Replacements in a minibinder against RsfS

The target was the ribosomal silencing factor RsfS from Hydrogenibacillus.

Target sequence: MAQAVAEALLNKKGEDVRILSLRGLSLIADYFVLASGTSRPHVQALYEAAVDVFLERGIRPRIEGAEHRRWVLVDGGSVIVHVFHEEERSYYGLERLWSDAPEVPLPSPAPAP

Starting binder sequence: SIEKFKERLKELKKYVEQVIEDVKEEDEDGDMDPTDYIGLKFLLRVLENAIRRAREILEDNDDDEEIEELAEELEDLRDDIEDLIEKFEANN

The predicted pose of the binder on its target:
């Protein structure tokens, strides 16, 4: 799930895409997937791509922040996706709460031509 | 391990203290940013999970004073976050 979401975000040109493993660290989720968008429409395209991955797998995620598109949380239960507008990403610094979390390798976004 | 868990609680405490301070400064200057509201709601979930875990550990380790102190401090911070959330919701 987490890598499929990350692949979809990379395919939509998400910036600073990361997968953090929370296994053994927290019960909130198994993984966080983080990405940044360069504009509000870009943030929208990113979070909608993440939602589509969940829906394809029979999961209806909870979505918060879609109205402002500055920090959109897409909660799929075991995987929580955070899509930030790039201006908000460093301000909140969410990643430092899990600075010791293992990072999962990103998938290839698509075969190179 | 219990020692790694304590380290994570201390990091969580520091992070939440900074967020509360920053949000309170915004409130003094005017209305809370709606993005801060989303962040506070997410942190509330993080705190509640951490507190529940700490209290579960204390059921088997009721003499661990450090975990008990951390749990109490996190509960105070949870209350501070809840107050900020309620204030935002009352104004919107």
């Amino acid at each position: 799930m987490a890598q499929a979401v990350a692949e979809a975000l990379l395919n939509k040109k998400g910036e600073d895409v990361r997968i953090l493993s929370l296994r053994g660290l927290s019960l909130i989720a198994d993984y966080f997937v983080l990405a940044s968008g360069t504009s509000r429409p870009h943030v929208q395209a990113l979070y909608e791509a993440a939602v589509d991955v969940f829906l394809e797998r029979g999961i209806r995620p909870r979505i918060e922040g879609a109205e402002h598109r500055r920090w959109v949380l897409v909660d799929g239960g075991s995987v929580i996706v955070h899509v930030f507008h790039e201006e908000e990403r460093s301000y909140y610094g969410l990643e430092r709460l899990w600075s010791d979390a293992p990072e999962v390798p990103l998938p290839s976004p698509a075969p190179a031509p | 391990s219990i020692e790694k868990f304590k380290e994570r609680l201390k990091e969580l405490k520091k992070y939440v203290e900074q967020v509360i301070e920053d949000v309170k400064e915004e409130d003094e200057d005017g209305d809370m940013d709606p993005t801060d509201y989303i962040g506070l709601k997410f942190l509330l979930r993080v705190l509640e999970n951490a507190i529940r875990r700490a209290r579960e550990i204390l059921e088997d380790n009721d003499d661990d004073e450090e975990i008990e102190e951390l749990a109490e401090e996190l509960e105070d911070l949870r209350d501070d976050i809840e107050d900020l959330i309620e204030k935002f919701e009352a104004n919107n």

All structures and binding outcomes here came from computed predictions, and none was measured.

In simulations of the complex, the E11M mutant was predicted to bind about as favorably as the running best, then the starting design. In the binder's first helix, Glu11 had only grazed target Leu97, and methionine merely brushed target Arg96, Leu97 and Ser99. The greasier side chain apparently buried too little to matter and was not kept.

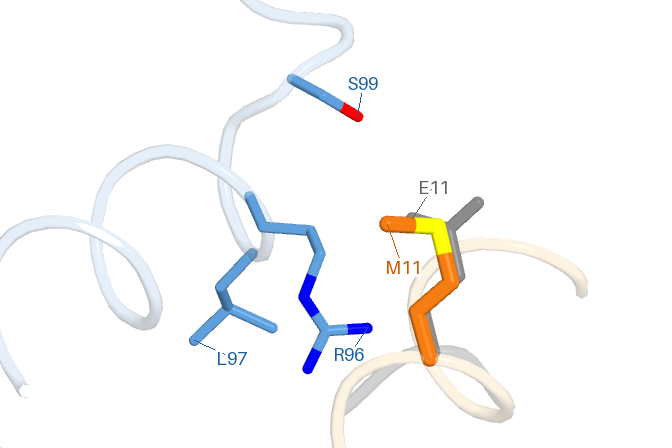
E11M, with the old side chain in gray, the new one in orange, and target Arg96, Leu97 and Ser99 in blue. In every panel, a dashed line is a polar contact in that particular model; a bond that most other predictions lack is treated as absent in the text.

Carrying R8W, the binder was predicted to bind like the running best. Arg8, in the first helix, had rested against target Leu25 and formed a salt bridge with Asp100. Tryptophan instead lay against target Ser26 and Trp98 and hydrogen-bonded to the Leu97 backbone. The exchange seemed roughly even, and Arg8 stayed.

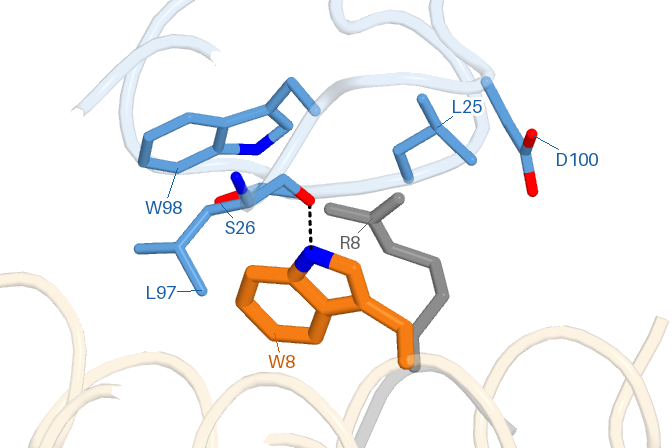
R8W with target Leu25, Ser26, Leu97, Trp98 and Asp100.

With Y15F, I38Q, G39F and K41R, the modelled interaction was reinforced. Binder Phe15 lacked tyrosine's hydrogen bond to the target Tyr92 backbone but lay against Gly93, Arg96 and Leu97. In the second helix, Ile38 had touched target Gly65, whereas glutamine met Glu64 and Trp71 and hydrogen-bonded to His68 and the Trp71 backbone. Phe39 set a ring against target Trp71 and Tyr92 where glycine had offered almost nothing, and Arg41 preserved the salt bridge to target Glu64. Aromatic packing and hydrogen bonding plausibly both helped, though no replacement was isolated. This mutant became the running best.

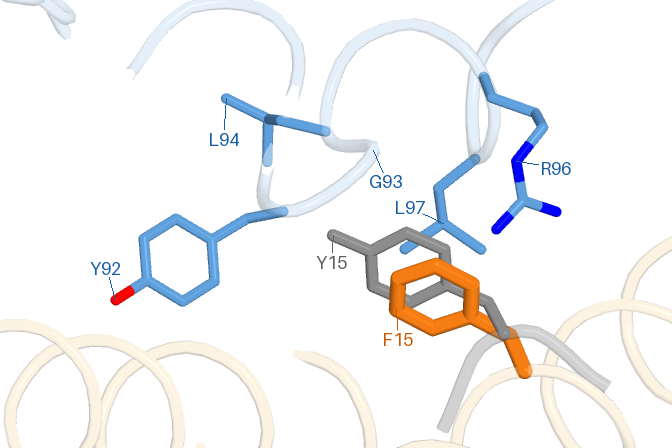
Y15F with target Tyr92, Gly93, Leu94, Arg96 and Leu97.

The combination of F15Y, Q38E, F42L and R52Q was flagged as probably far looser than the running best. No reliable bound arrangement emerged, so the new contacts could not be read. Binder Phe42 had sat among target Phe32, Trp71, Leu73, His82, Leu94 and Trp98, a pocket that leucine might underfill. Glu38 might also have been repelled by target Glu64. Tyr15 restored the starting residue, and Arg52 had made no lasting contact. The mutant was dropped.

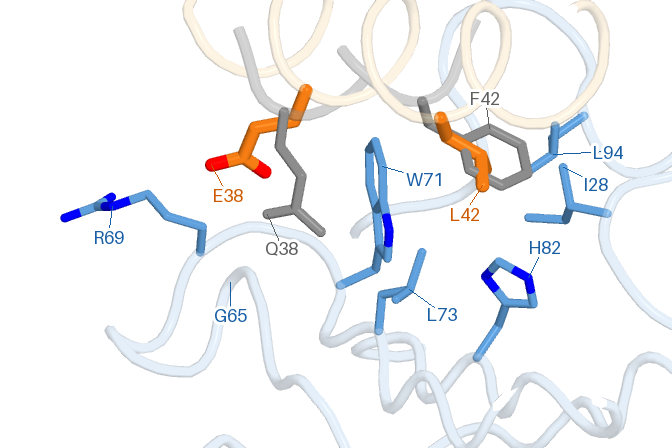
F42L and Q38E with target Ile28, Gly65, Trp71, Leu73, His82 and Leu94.

Predicted affinity following D33Y and N49M turned out essentially unchanged. Tyrosine in the binder's loop gave up the salt bridge from Asp33 to target Arg70. Met49, in the second helix, still lay against target Leu27 and Ile28 but lost asparagine's hydrogen bonds to Ser26 and the Leu27 backbone. Those polar contacts appeared dispensable, and neither replacement was kept.

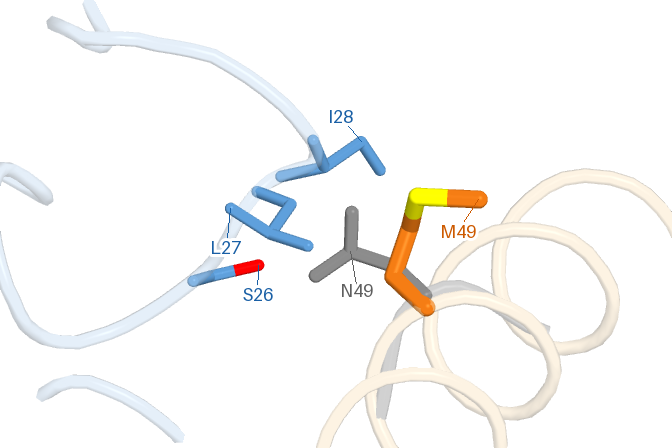
N49M with target Ser26, Leu27 and Ile28.

Were R8H, Q38F and F39V adopted, the target was expected to be held more weakly. Binder His8 reached target Trp98 and the Leu97 backbone but lost the Asp100 salt bridge. Phe38 lay against target Glu64, Trp71 and Leu73 without glutamine's hydrogen bonds, while Val39 offered target Trp71 and Tyr92 a smaller surface. Binder Asp36 also lost its backbone hydrogen bond to target Tyr92. Any of these might have contributed, and the running best stood.

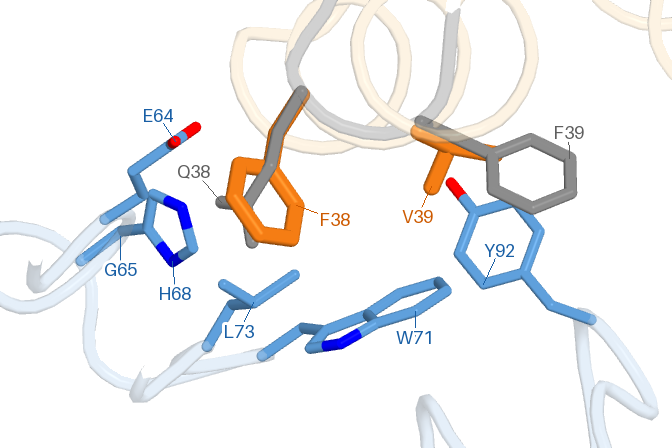
Q38F and F39V with target Glu64, Gly65, His68, Trp71, Leu73 and Tyr92.

In simulations, the V23M mutant was predicted to bind more favorably than the running best. Val23, in the binder's first helix, had made no persistent contact, and the longer methionine just reached target Tyr92. Binder Leu12 meanwhile slipped off target Leu97. These contacts did not readily explain the gain, but Met23 was carried forward.

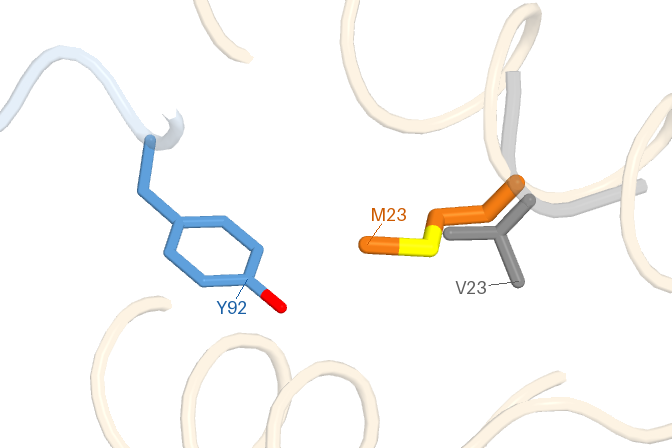
V23M with target Tyr92.

Carrying Q38L, F39L and R45H, the binder was predicted to bind far worse than the running best. Leu38 still touched target Glu64 and Trp71 but could not form glutamine's hydrogen bonds. Leu39 kept target Trp71 and lost Tyr92. Further along the second helix, His45 settled against target Ile28, giving up arginine's salt bridge to Asp75. Losing polar anchors and aromatic packing together probably accounted for the drop, and the mutant was discarded.

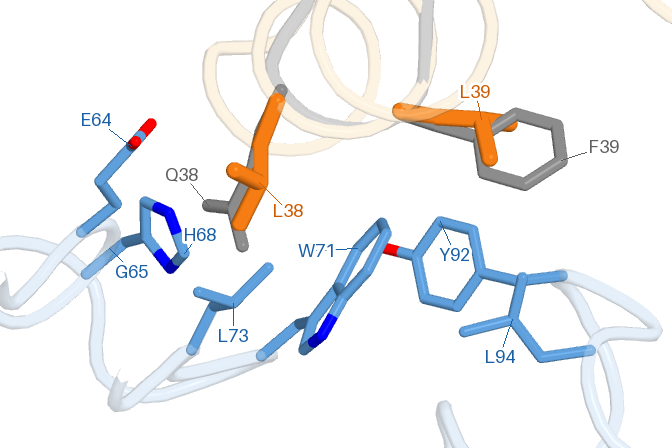
Q38L and F39L with target Glu64, Gly65, His68, Trp71, Leu73, Tyr92 and Leu94.

With D36G and R45E, the computed interaction was undermined. Binder Gly36 retained the backbone hydrogen bond to target Tyr92 but lost the one from aspartate's side chain, and glycine also tends to loosen helices. Arg45 had paired with target Asp75 despite the like charge of nearby Arg62. Glutamate paired with that arginine instead, while binder Arg41 now lay close to it too. The new salt bridge apparently did not cover the losses, and neither replacement was retained.

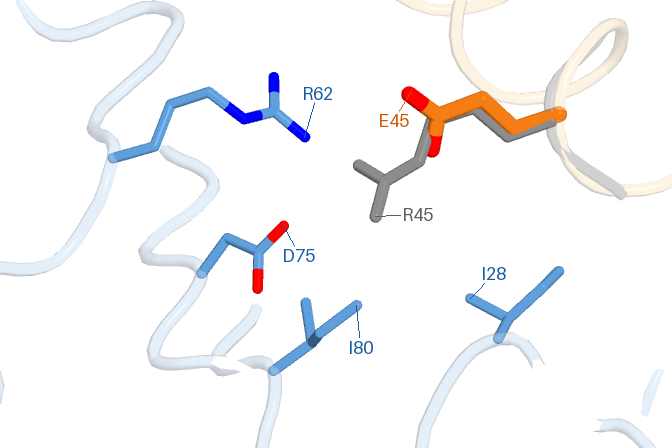
R45E with target Ile28, Arg62, Asp75 and Ile80.

The mutant with F15N, D33L, D36F and Q38V was flagged as probably much looser than the running best. The prediction could not place it on the target with confidence. It had given up the binder's Phe15 ring beside target Gly93 and Leu97, along with side chains that bonded to target Arg70, Tyr92, His68 and Trp71. The damage could not be traced to one position, and the mutant was set aside.

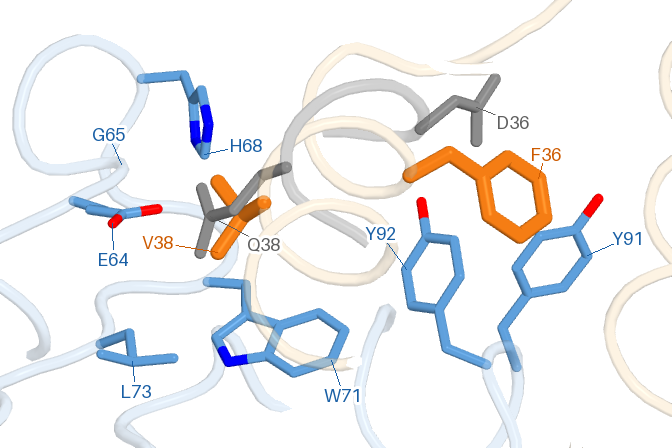
Q38V and D36F with target Glu64, Gly65, His68, Trp71, Leu73, Tyr91 and Tyr92.

Predicted affinity following E26L and D33N turned out higher. In the binder's first helix, Leu26 traded glutamate's hydrogen bond to target Tyr91 for a light touch. Asn33 lost the salt bridge to target Arg70 and only skimmed Tyr92. The contacts did not explain the improvement, although shedding negative charge from an acidic binder may have helped. Both replacements entered the running best.

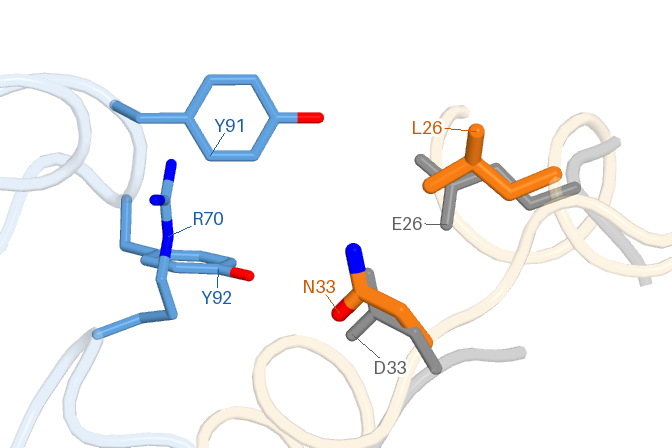
D33N and E26L with target Arg70, Tyr91 and Tyr92.

Were E11I, N49S and A50D adopted, the target was expected to be held more tightly. Binder Ile11 brushed target Leu97 and Asp100, where glutamate had made no lasting contact. Ser49 lost asparagine's hydrogen bond to target Ser26 and only grazed Leu27 and Ile28. Position 50 made no stable contact before or after. However, binder Arg8 gained a hydrogen bond to the target Leu97 backbone, and binder Leu12 returned to that leucine. The benefit may thus have come from a better-seated first helix. All three were kept.

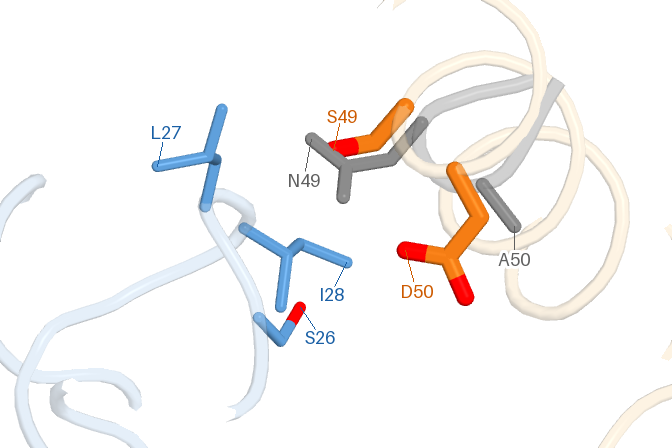
N49S and A50D with target Ser26, Leu27 and Ile28.

In simulations, the mutant with Q38H, R41L, R45Q and R53F was predicted to bind far less favorably than the running best. Binder His38 lost the hydrogen bond to the target Trp71 backbone and hardly touched that residue. Leu41 lost arginine's faint contact with target Glu64, and neutral Gln45 gave up the salt bridge to target Asp75. Phe53 rested on target Leu27 as arginine had. The losses at binder positions 38 and 45 seemed the likeliest causes, and nothing was carried forward.

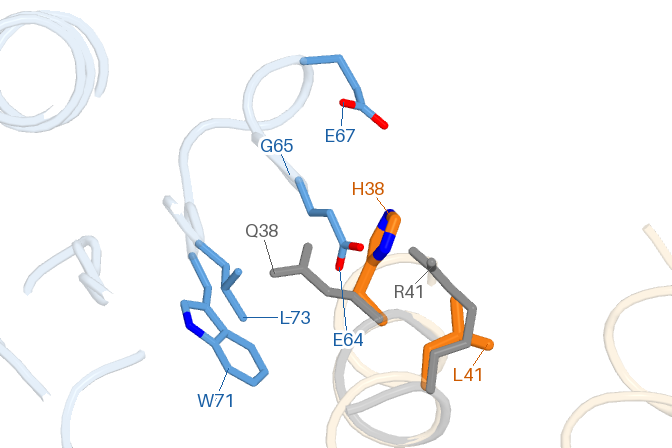
Q38H and R41L with target Glu64, Gly65, Glu67, Trp71 and Leu73.

Carrying K4A, R8H, I11V and L26F, all in its first helix, the binder was predicted to bind much worse. Ala4 kept little of lysine's contact with target Leu25. His8 touched target Leu25 and Trp98 but lost both the Asp100 salt bridge and the Leu97 backbone hydrogen bond. Val11 settled against target Leu97, and Phe26, like leucine, just grazed target Tyr91. Histidine may have been too short to replace arginine's links, though it was never tested alone. The running best was retained.

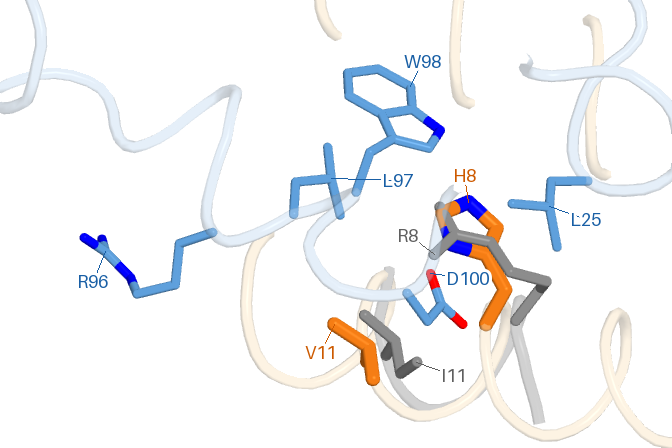
R8H and I11V with target Leu25, Arg96, Leu97, Trp98 and Asp100.

With P34A and E82K, the modelled interaction was essentially undisturbed. At the start of the binder's second helix, alanine skimmed target His68 as proline had. Position 82, in the third helix, formed no lasting target contact with either charge. Both sites seemed peripheral, and the replacements were not kept.

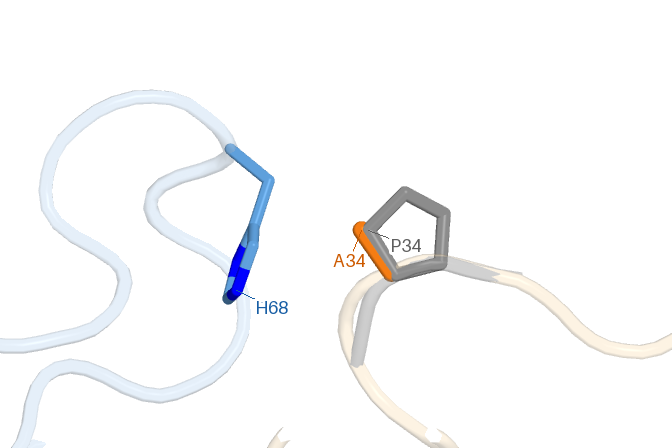
P34A with target His68.

The combination of F15E, T35A, D36S and Q38M was flagged as probably far looser than the running best. Binder Glu15 gained a salt bridge to target Arg96 but put a charge beside hydrophobic Leu97. Ala35 touched target Arg70 in place of threonine's contacts with Trp71 and Tyr92, and Ser36 lost aspartate's hydrogen bonds to that tyrosine. Met38 spread across target Glu64, Gly65, Trp71, Val72 and Leu73 without bonding to the Trp71 backbone. Broader contact apparently did not make up for the lost hydrogen bonds, and the mutant was dropped.

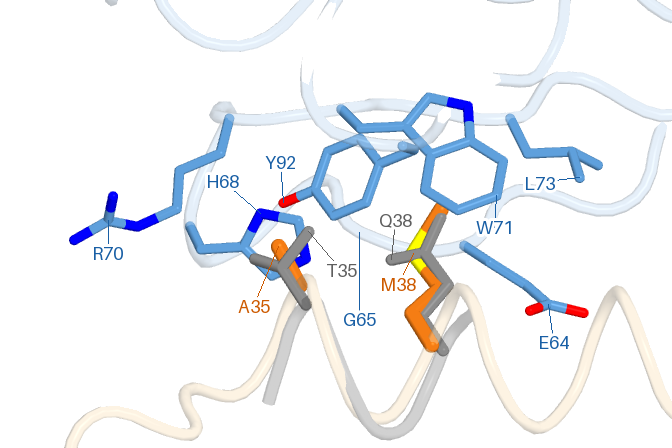
Q38M and T35A with target Glu64, Gly65, His68, Arg70, Trp71, Leu73 and Tyr92.

Predicted affinity following F42Y and R45Q turned out much lower. Binder Tyr42 hydrogen-bonded to target Trp98 and still touched Trp71 and Leu94, but lost phenylalanine's contacts with Ile28, Phe32, Leu73 and His82. Its hydroxyl probably fitted poorly in this largely nonpolar pocket. Gln45 also lost the salt bridge to target Asp75, so the blame could not be divided. Neither was kept.

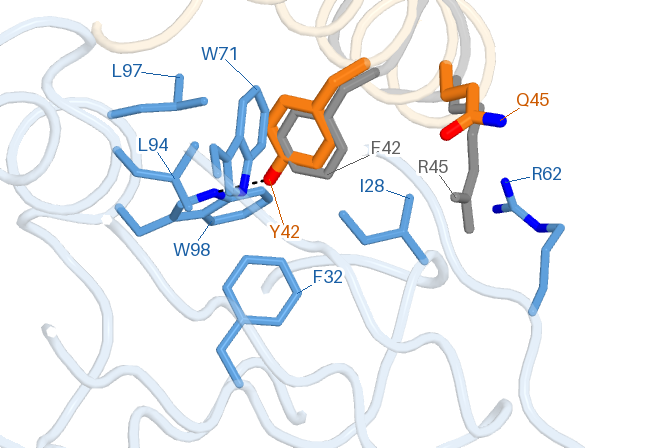
F42Y and R45Q with target Ile28, Phe32, Arg62, Trp71, Leu94, Leu97 and Trp98.

The overall best design carried E11I, Y15F, V23M, E26L, D33N, I38Q, G39F, K41R, N49S and A50D. It was predicted to bind far better than the start, with a confidently modelled interface.

Final binder sequence: SIEKFKERLKILKKFVEQVIEDMKELDEDGDMNPTDYQFLRFLLRVLESDIRRAREILEDNDDDEEIEELAEELEDLRDDIEDLIEKFEANN

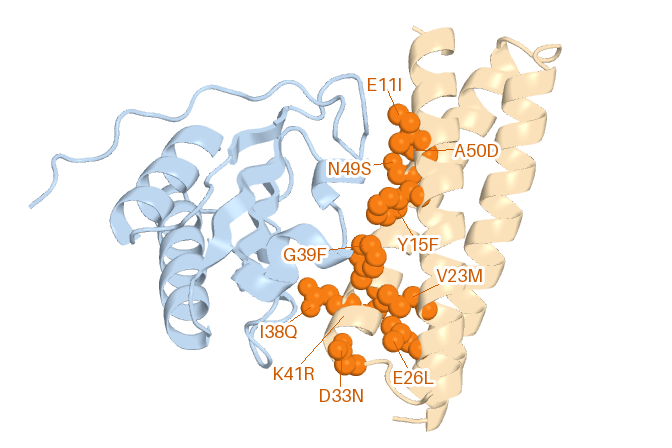
The final complex, with the target pale blue, the binder pale orange, and side chains that differ from the start as orange spheres.

The predictions favored an aromatic core on the binder's second helix, with Phe42 in the pocket lined by target Phe32, Leu73, Leu94 and Trp98, and Phe39 against target Trp71 and Tyr92. Around it they favored specific polar partners: binder Gln38 for the target Trp71 backbone, Asp36 for target Tyr92, and Arg45 for target Asp75. Binder Thr35, Val46 and Arg53 extended the packing. On the first helix, they favored nonpolar Leu12 and Phe15 against target Leu97, and a long Arg8 reaching target Asp100, although tryptophan had served about equally early on.

The predictions disfavored mutants that shrank the core rings, added a hydroxyl at binder position 42, put histidine at position 8, or replaced Phe15, Asp36, Gln38 or Arg45. Those changes always came with others, so their individual costs remained uncertain. Binder positions 11, 33, 34, 49 and 82 appeared tolerant, and the salt bridge to target Arg70 was not needed for better predicted binding.